Interviewer: The target is the co-chaperonin GroES from Gammaproteobacteria: MSIKPLNDRVLVKKATPETKTSGGIIVTDPKESNIGEVAFCGPGKCSEDGKHTPIGVKPGDRVIYAQYSGSEATIDGEKYLVMRADDIVGIVE

The starting antibody Fv, numbered sequentially along each chain, is: VH: EVQLLESGGGLVQPGGSLRLSCAASGFTLSKYLMSWVRQAPGKGLEWVSAISYLSTLKYYADSVKGRFTISRDNSKNTLYLQMNSLRDEDTAVYYCAKNGITGSYNDGDDWGQGTLVTVSS VL: DIQMTQSPSSLSASVGDRVTITCQASQDVGNWLNWYQQRPGKAPKLLIFEATNLQTGVPSRFSGSGSGTDFTFTISSLQPEDIATYYCQQEGSMPRTFGQGTKLEIK

The predicted pose of the binder on its target:
Amino acid sequence: MSIKPLNDRVLVKKATPETKTSGGIIVTDPKESNIGEVAFCGPGKCSEDGKHTPIGVKPGDRVIYAQYSGSEATIDGEKYLVMRADDIVGIVE
Amino acid sequence: EVQLLESGGGLVQPGGSLRLSCAASGFTLSKYLMSWVRQAPGKGLEWVSAISYLSTLKYYADSVKGRFTISRDNSKNTLYLQMNSLRDEDTAVYYCAKNGITGSYNDGDDWGQGTLVTVSS
Amino acid sequence: DIQMTQSPSSLSASVGDRVTITCQASQDVGNWLNWYQQRPGKAPKLLIFEATNLQTGVPSRFSGSGSGTDFTFTISSLQPEDIATYYCQQEGSMPRTFGQGTKLEIK
Repeated sequence: MSIKPLNDRVLVKKATPETKTSGGIIVTDPKESNIGEVAFCGPGKCSEDGKHTPIGVKPGDRVIYAQYSGSEATIDGEKYLVMRADDIVGIVE
Repeated sequence: EVQLLESGGGLVQPGGSLRLSCAASGFTLSKYLMSWVRQAPGKGLEWVSAISYLSTLKYYADSVKGRFTISRDNSKNTLYLQMNSLRDEDTAVYYCAKNGITGSYNDGDDWGQGTLVTVSS
Repeated sequence: DIQMTQSPSSLSASVGDRVTITCQASQDVGNWLNWYQQRPGKAPKLLIFEATNLQTGVPSRFSGSGSGTDFTFTISSLQPEDIATYYCQQEGSMPRTFGQGTKLEIK
């Protein structure tokens, strides 16, 4: 199934941090991170002349998004956060 | 310096399988979206697959979906492409590529030299 | 999937000429458009990213323009070493897609 978000909507896959000690014991990160990966992007907001204002990220970018941003959606068994481009704070290198 | 070295190509019969490897050096592979791109002899470039930093997002061209699986082993700094149910039209040179990060020109795209896969009876 | 259509499919030009290649996307890809150069027997090389940005180490005679669906790649003064096939590629949507290529030859 192909997903094409409309306007400035972005589907983000959340990072799921895990930490292991040298002894193999899994230590779960106590705080959920606001880091994710852009899975799908819309073309950007559409202006009155039909042109789109480009979103500043593309599919594949690792991003930081605003805390508590986005609504969960499940598509083909995969969970995503659906948010607006303005909810993306920056790109992680 | 960044280097990408593909291997695992060869001659295979239709319906067969191959696993391509791409060994990375000079950078941490898990920091980048990594791609496979192929080129049939005398033809243009065809994007095949990509895998995200977290390996949770895997993308495929329609022509290979269901038959190819991209993966990586971060401990070996190596990207893989498992190719099953191979067809004559899969004959190509397969390149691996490191894709640049938005807004970071210094990281640029880097490509390997390619490995040839020949599918014939 | 977004189809990328390049024009022309091939062209011949003389050293010093201005060369223009166009690329049209079937859907809006914003500015997520790359231009690649591939010399015979070599891996592709990124020249232009995000439609207009010159990659580090690429000569300034290469440039790109456009956004949305219509993009242009220009060599301001063709040099003998510019013999290659040139490809556009969109990154605004998955799967990523290449144009069919433009083979450039010197007269």

Designer: All structures and binding outcomes here are predictions drawn from modelled interfaces, not measurements.

Interviewer: Should the first candidate, light E91I, S93W and R96W, be considered a downgrade from the start?

Designer: Yes, a predicted downgrade, so the start remains our reference. Light E91 originally rests against target K58, while light S93 and R96 only graze the target. The candidate has no reliable pose. Losing an acid beside a lysine could hurt, as could crowding from two tryptophans.

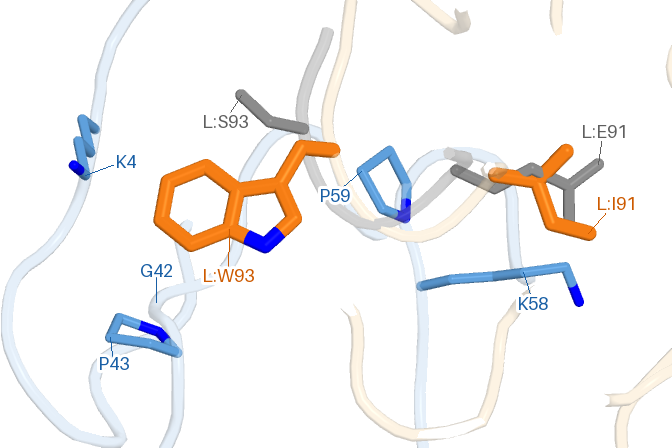
Light S93W and E91I near target K4, K58 and P59, with old side chains gray, new ones orange and target residues blue. In every panel, a dashed line is a polar contact in that particular model; a bond that most other predictions lack is treated as absent in the text.

Interviewer: Might heavy L54P be expected to bind more poorly?

Designer: Yes, poorer binding is expected. Heavy L54 lies against target A15 and E37, and its backbone hydrogen-bonds to E37. Proline lacks an amide hydrogen and restricts the loop, a plausible cause, though the candidate cannot be placed with confidence.

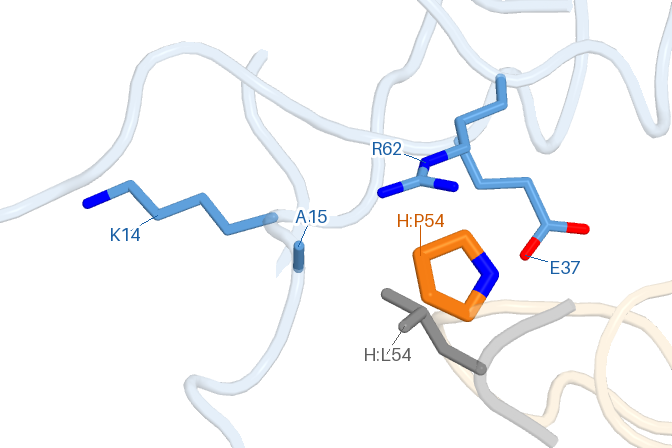
Heavy L54P near target A15, E37 and R62.

Interviewer: Is binding impaired by heavy S52H with Y59G?

Designer: Yes, it is predicted to be. Heavy S52 hydrogen-bonds to target E37, and heavy Y59 to the backbone of target V38 and A39. Glycine removes that tyrosine's reach, and histidine may be too large, but there is no dependable pose to check.

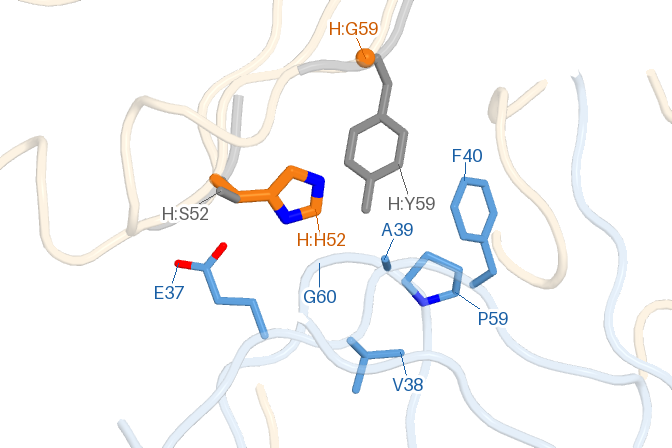
Heavy S52H and Y59G, laid onto the earlier design's pose, near target E37, V38 and A39.

Interviewer: Would heavy S52G with Y53G count as a downgrade?

Designer: No, a large predicted upgrade, and the new reference. Heavy 52 loses its hydrogen bond to target E37. Heavy 53 gives up the tyrosine's contacts with target G60, D61 and R62 and bonds to E37 through its backbone. Elsewhere, light E91 gains a salt bridge to target K58. Removing bulk may let the antibody settle differently.

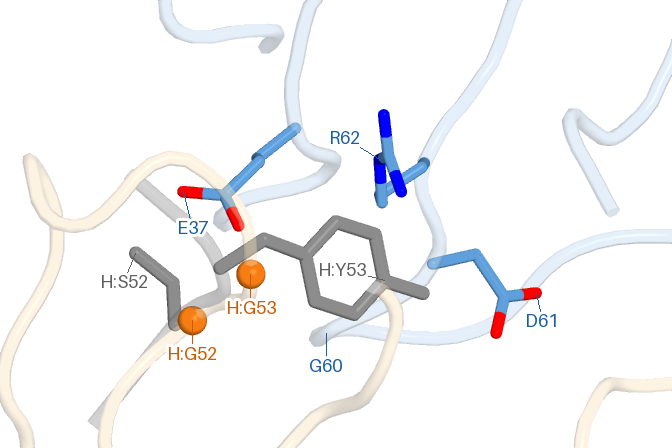
Heavy Y53G and S52G near target E37, G60, D61 and R62.

Interviewer: Should we expect poorer binding from light D28Y?

Designer: No, it is expected to bind better and becomes the reference. The aspartate in this first light-chain loop hardly reaches target H52, whereas tyrosine lies against both P43 and H52. Proline and histidine rings make good partners for an aromatic side chain, which probably explains the gain.

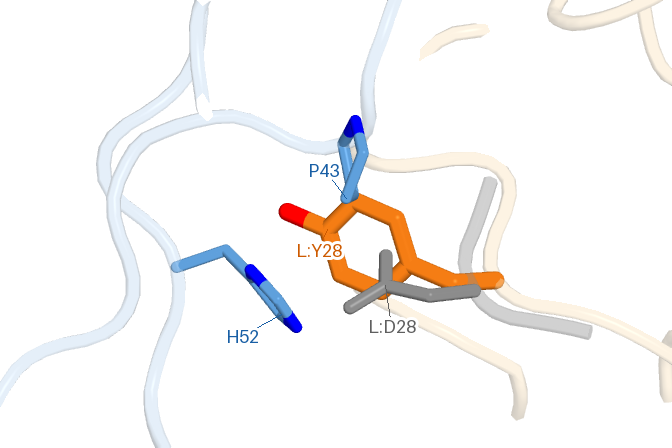
Light D28Y near target P43 and H52.

Interviewer: Do heavy S30A, heavy L57K and light R96K impair binding?

Designer: Yes, modelled binding is impaired. Heavy K57 gains a salt bridge to target E78 but abandons the leucine's contacts with target E37 and A39. Light 96 loses its hydrogen bond to the target P59 backbone, and the light E91 salt bridge disappears. Heavy 30 changes little. The new charge pair apparently cannot offset the losses.

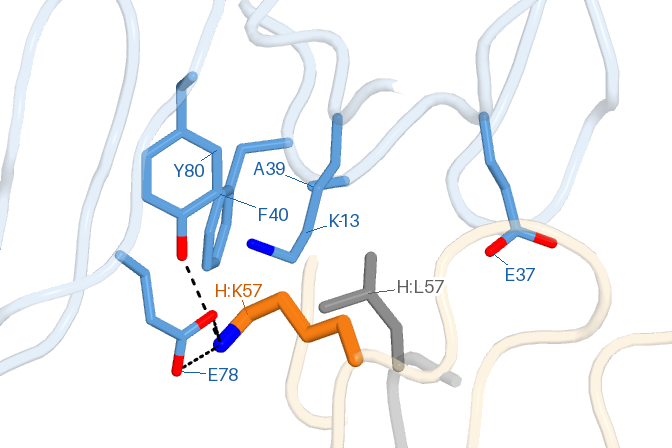
Heavy L57K near target K13, E37, A39, E78 and Y80.

Interviewer: Is the candidate with heavy G53Y, heavy L54D and light Y28D a step down?

Designer: Yes, a large predicted step down. Heavy Y53 recovers most of its old contacts, but light 28 lets go of target P43 and H52. Heavy 54 trades packing against target I35, G36 and R62 for a hydrogen bond to the target T16 backbone. Lost packing may matter, though the blame cannot be divided.

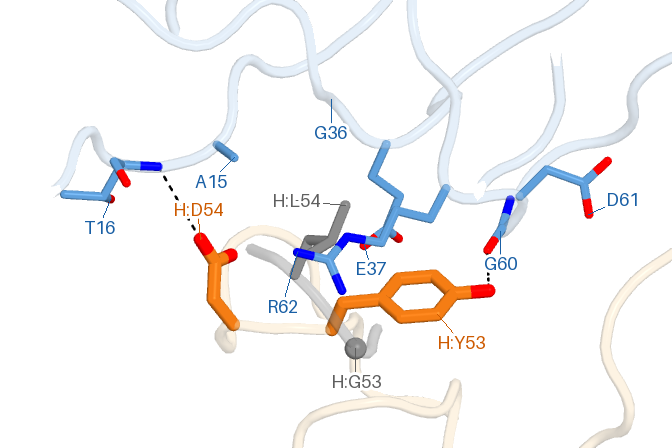
Heavy L54D and G53Y near target T16, G36, E37 and R62.

Interviewer: Might heavy L33I, L54D and L57Y weaken binding?

Designer: Yes, much weaker binding is expected, and no trustworthy pose emerges. Heavy L33 only brushes target G60 in the reference, but heavy L54 and L57 pack on either side of target E37. An aspartate near that acid may be repelled, and tyrosine may fit poorly.

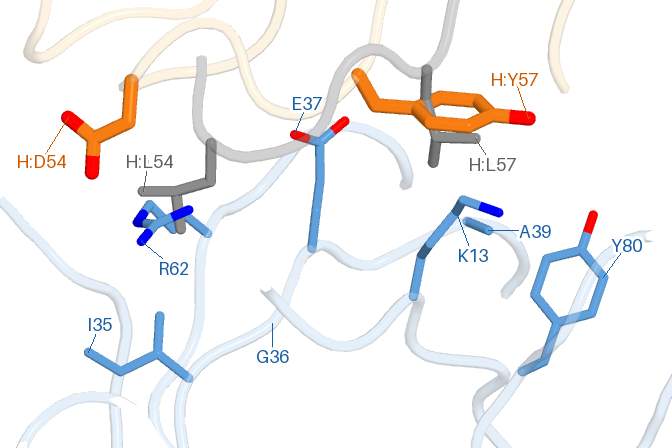
Heavy L57Y and L54D near target K13, I35, E37, A39 and R62.

Interviewer: Is binding harmed by heavy I101P with T102A?

Designer: No, it is predicted to be roughly preserved, and the reference stays. In this third heavy-chain loop, position 101 shifts from target E93 to I91. Heavy T102 loses its side-chain hydrogen bonds to target K58 and D61, but the backbones of heavy G100 and A102 bond to those residues instead, perhaps compensating.

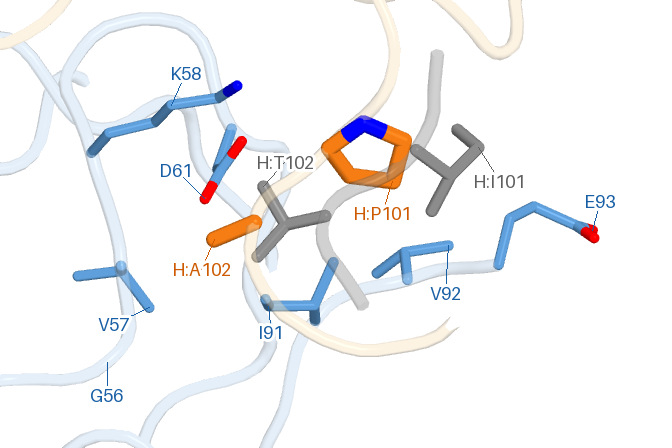
Heavy T102A and I101P near target K58, D61, I91 and E93.

Interviewer: Should heavy L57I with light E91D be considered a downgrade?

Designer: No, essentially a lateral move in the predictions, so the reference is unchanged. Isoleucine keeps the leucine's contacts with target K13, E37 and A39, and aspartate keeps the salt bridge to target K58. Both substitutions conserve the chemistry, which fits the outcome.

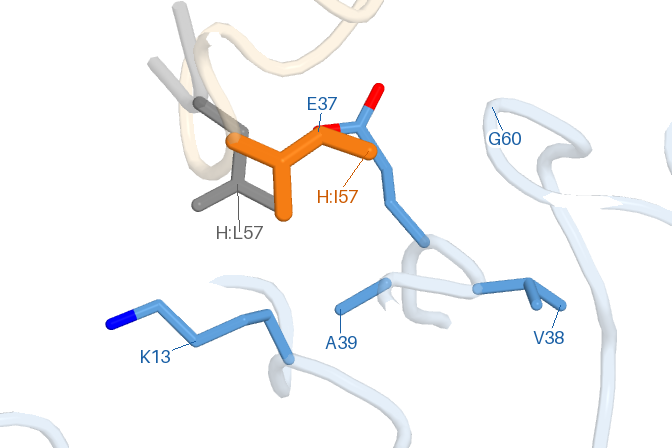
Heavy L57I near target K13, E37 and A39.

Interviewer: Might heavy T102A alone bind more poorly?

Designer: Yes, poorer binding is expected. Alanine touches target K58 but lacks the threonine's hydrogen bonds to K58 and D61 and its packing against I91. The earlier pairing with heavy I101P keeps contact with target D61 and I91, suggesting that proline cushions the loss.

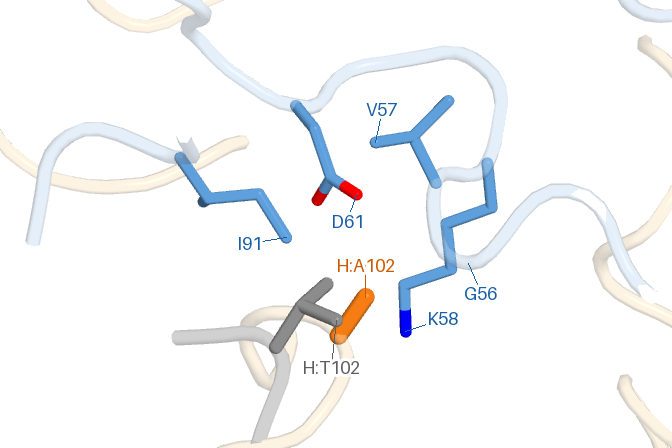
Heavy T102A near target K58, D61 and I91.

Interviewer: Does heavy S55L impair binding?

Designer: Yes, predicted binding suffers. Serine scarcely meets target E37, while leucine lies along target K13, K14 and A15. A backbone hydrogen bond from heavy K31 to target R62 disappears, but the contacts do not clearly explain the decline.

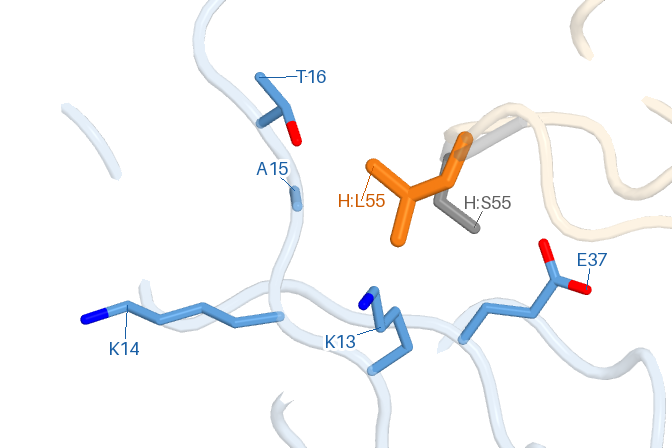
Heavy S55L near target K13, K14, A15 and E37.

Interviewer: Is combining heavy G52S, heavy L57I and light E91D a downgrade?

Designer: No, a predicted upgrade, and it becomes the reference. Heavy S52 regains its hydrogen bond to target E37, heavy I57 sits against target K13 and A39, and light D91 holds the salt bridge. Those last two substitutions are about neutral as a pair, so serine appears to supply the gain here. That also hints that heavy Y53G drives the earlier gain from the two glycines.

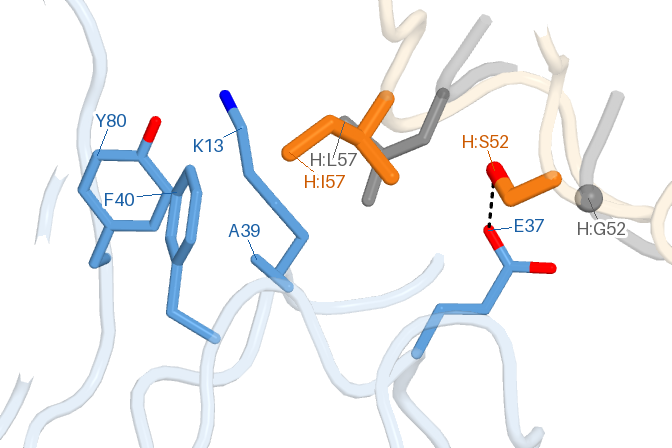
Heavy L57I and G52S near target K13, E37 and A39.

Interviewer: Would you expect poorer binding from heavy G53L, heavy L54T and light S93T?

Designer: Yes, far poorer binding is predicted. Heavy L53 adds packing against target E37, and heavy T54 hydrogen-bonds to it but loses the leucine's packing against target A15, E37 and R62. Heavy T56 also loses its hold on target K13 and E37, while light 93 stays peripheral. The heavy-chain pair may unsettle this loop.

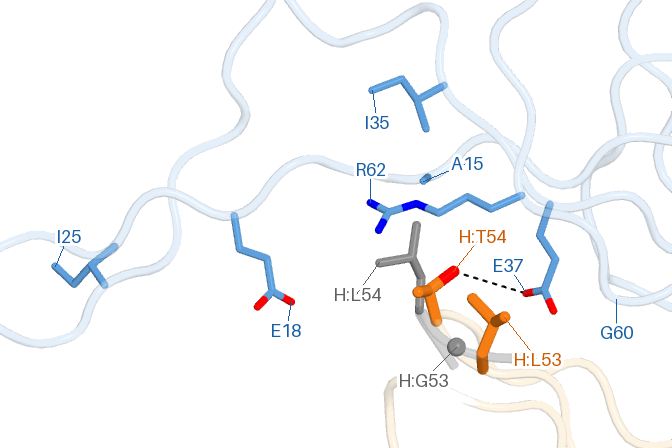
Heavy L54T and G53L near target A15, E37 and R62.

Interviewer: Is binding impaired by heavy K31L, heavy S52I and light D91N?

Designer: Yes, severely, in the prediction. Heavy I52 touches target E37 and G60 but cannot make serine's hydrogen bond. Neutral light N91 still meets target K58, without the salt bridge, and heavy 31 remains marginal. Either lost polar interaction could contribute.

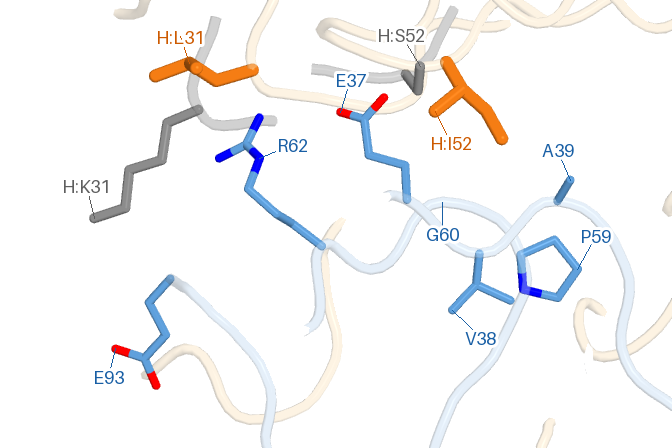
Heavy S52I and K31L near target E37, G60 and R62.

Interviewer: Which design comes out best overall?

Designer: The one carrying heavy Y53G and L57I with light D28Y and E91D. It is predicted to bind far better than the start, with moderate confidence in its interface: VH: EVQLLESGGGLVQPGGSLRLSCAASGFTLSKYLMSWVRQAPGKGLEWVSAISGLSTIKYYADSVKGRFTISRDNSKNTLYLQMNSLRDEDTAVYYCAKNGITGSYNDGDDWGQGTLVTVSS VL: DIQMTQSPSSLSASVGDRVTITCQASQYVGNWLNWYQQRPGKAPKLLIFEATNLQTGVPSRFSGSGSGTDFTFTISSLQPEDIATYYCQQDGSMPRTFGQGTKLEIK

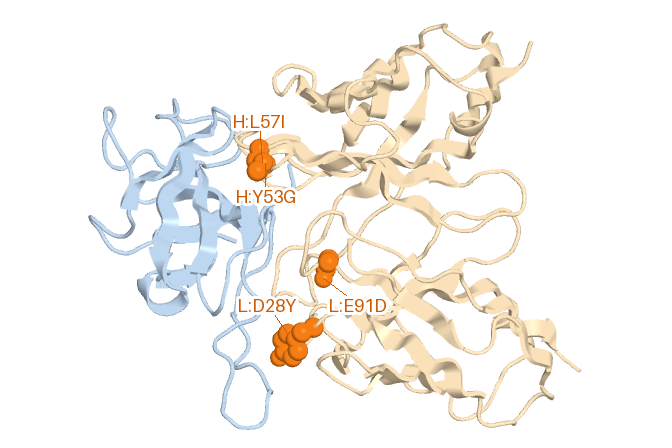
The final complex, with the target pale blue, the binder pale orange and side chains that differ from the start as orange spheres.

Interviewer: What does this target want from a binder?

Designer: The predictions favor hydrogen bonds around target E37 from the second heavy-chain loop, with serine at heavy 52 and glycine at 53. Aliphatic side chains at heavy 54 and 57 provide the flanking packing, and heavy Y59 bonds to the target's strand backbone. They also favor an acid at light 91 for target K58, threonine at heavy 102 for target K58 and D61, and an aromatic ring at light 28 for target P43 and H52. Light W32 and M94 cover target G56 through P59, though no candidate varies them.

They disfavor proline at heavy 54, leucine at heavy 55 and alanine alone at heavy 102. Less certainly, since the substitutions come in groups, they argue against bulk at heavy 52 or 53, polar replacements at heavy 54 or 57, and removing the charge at light 91.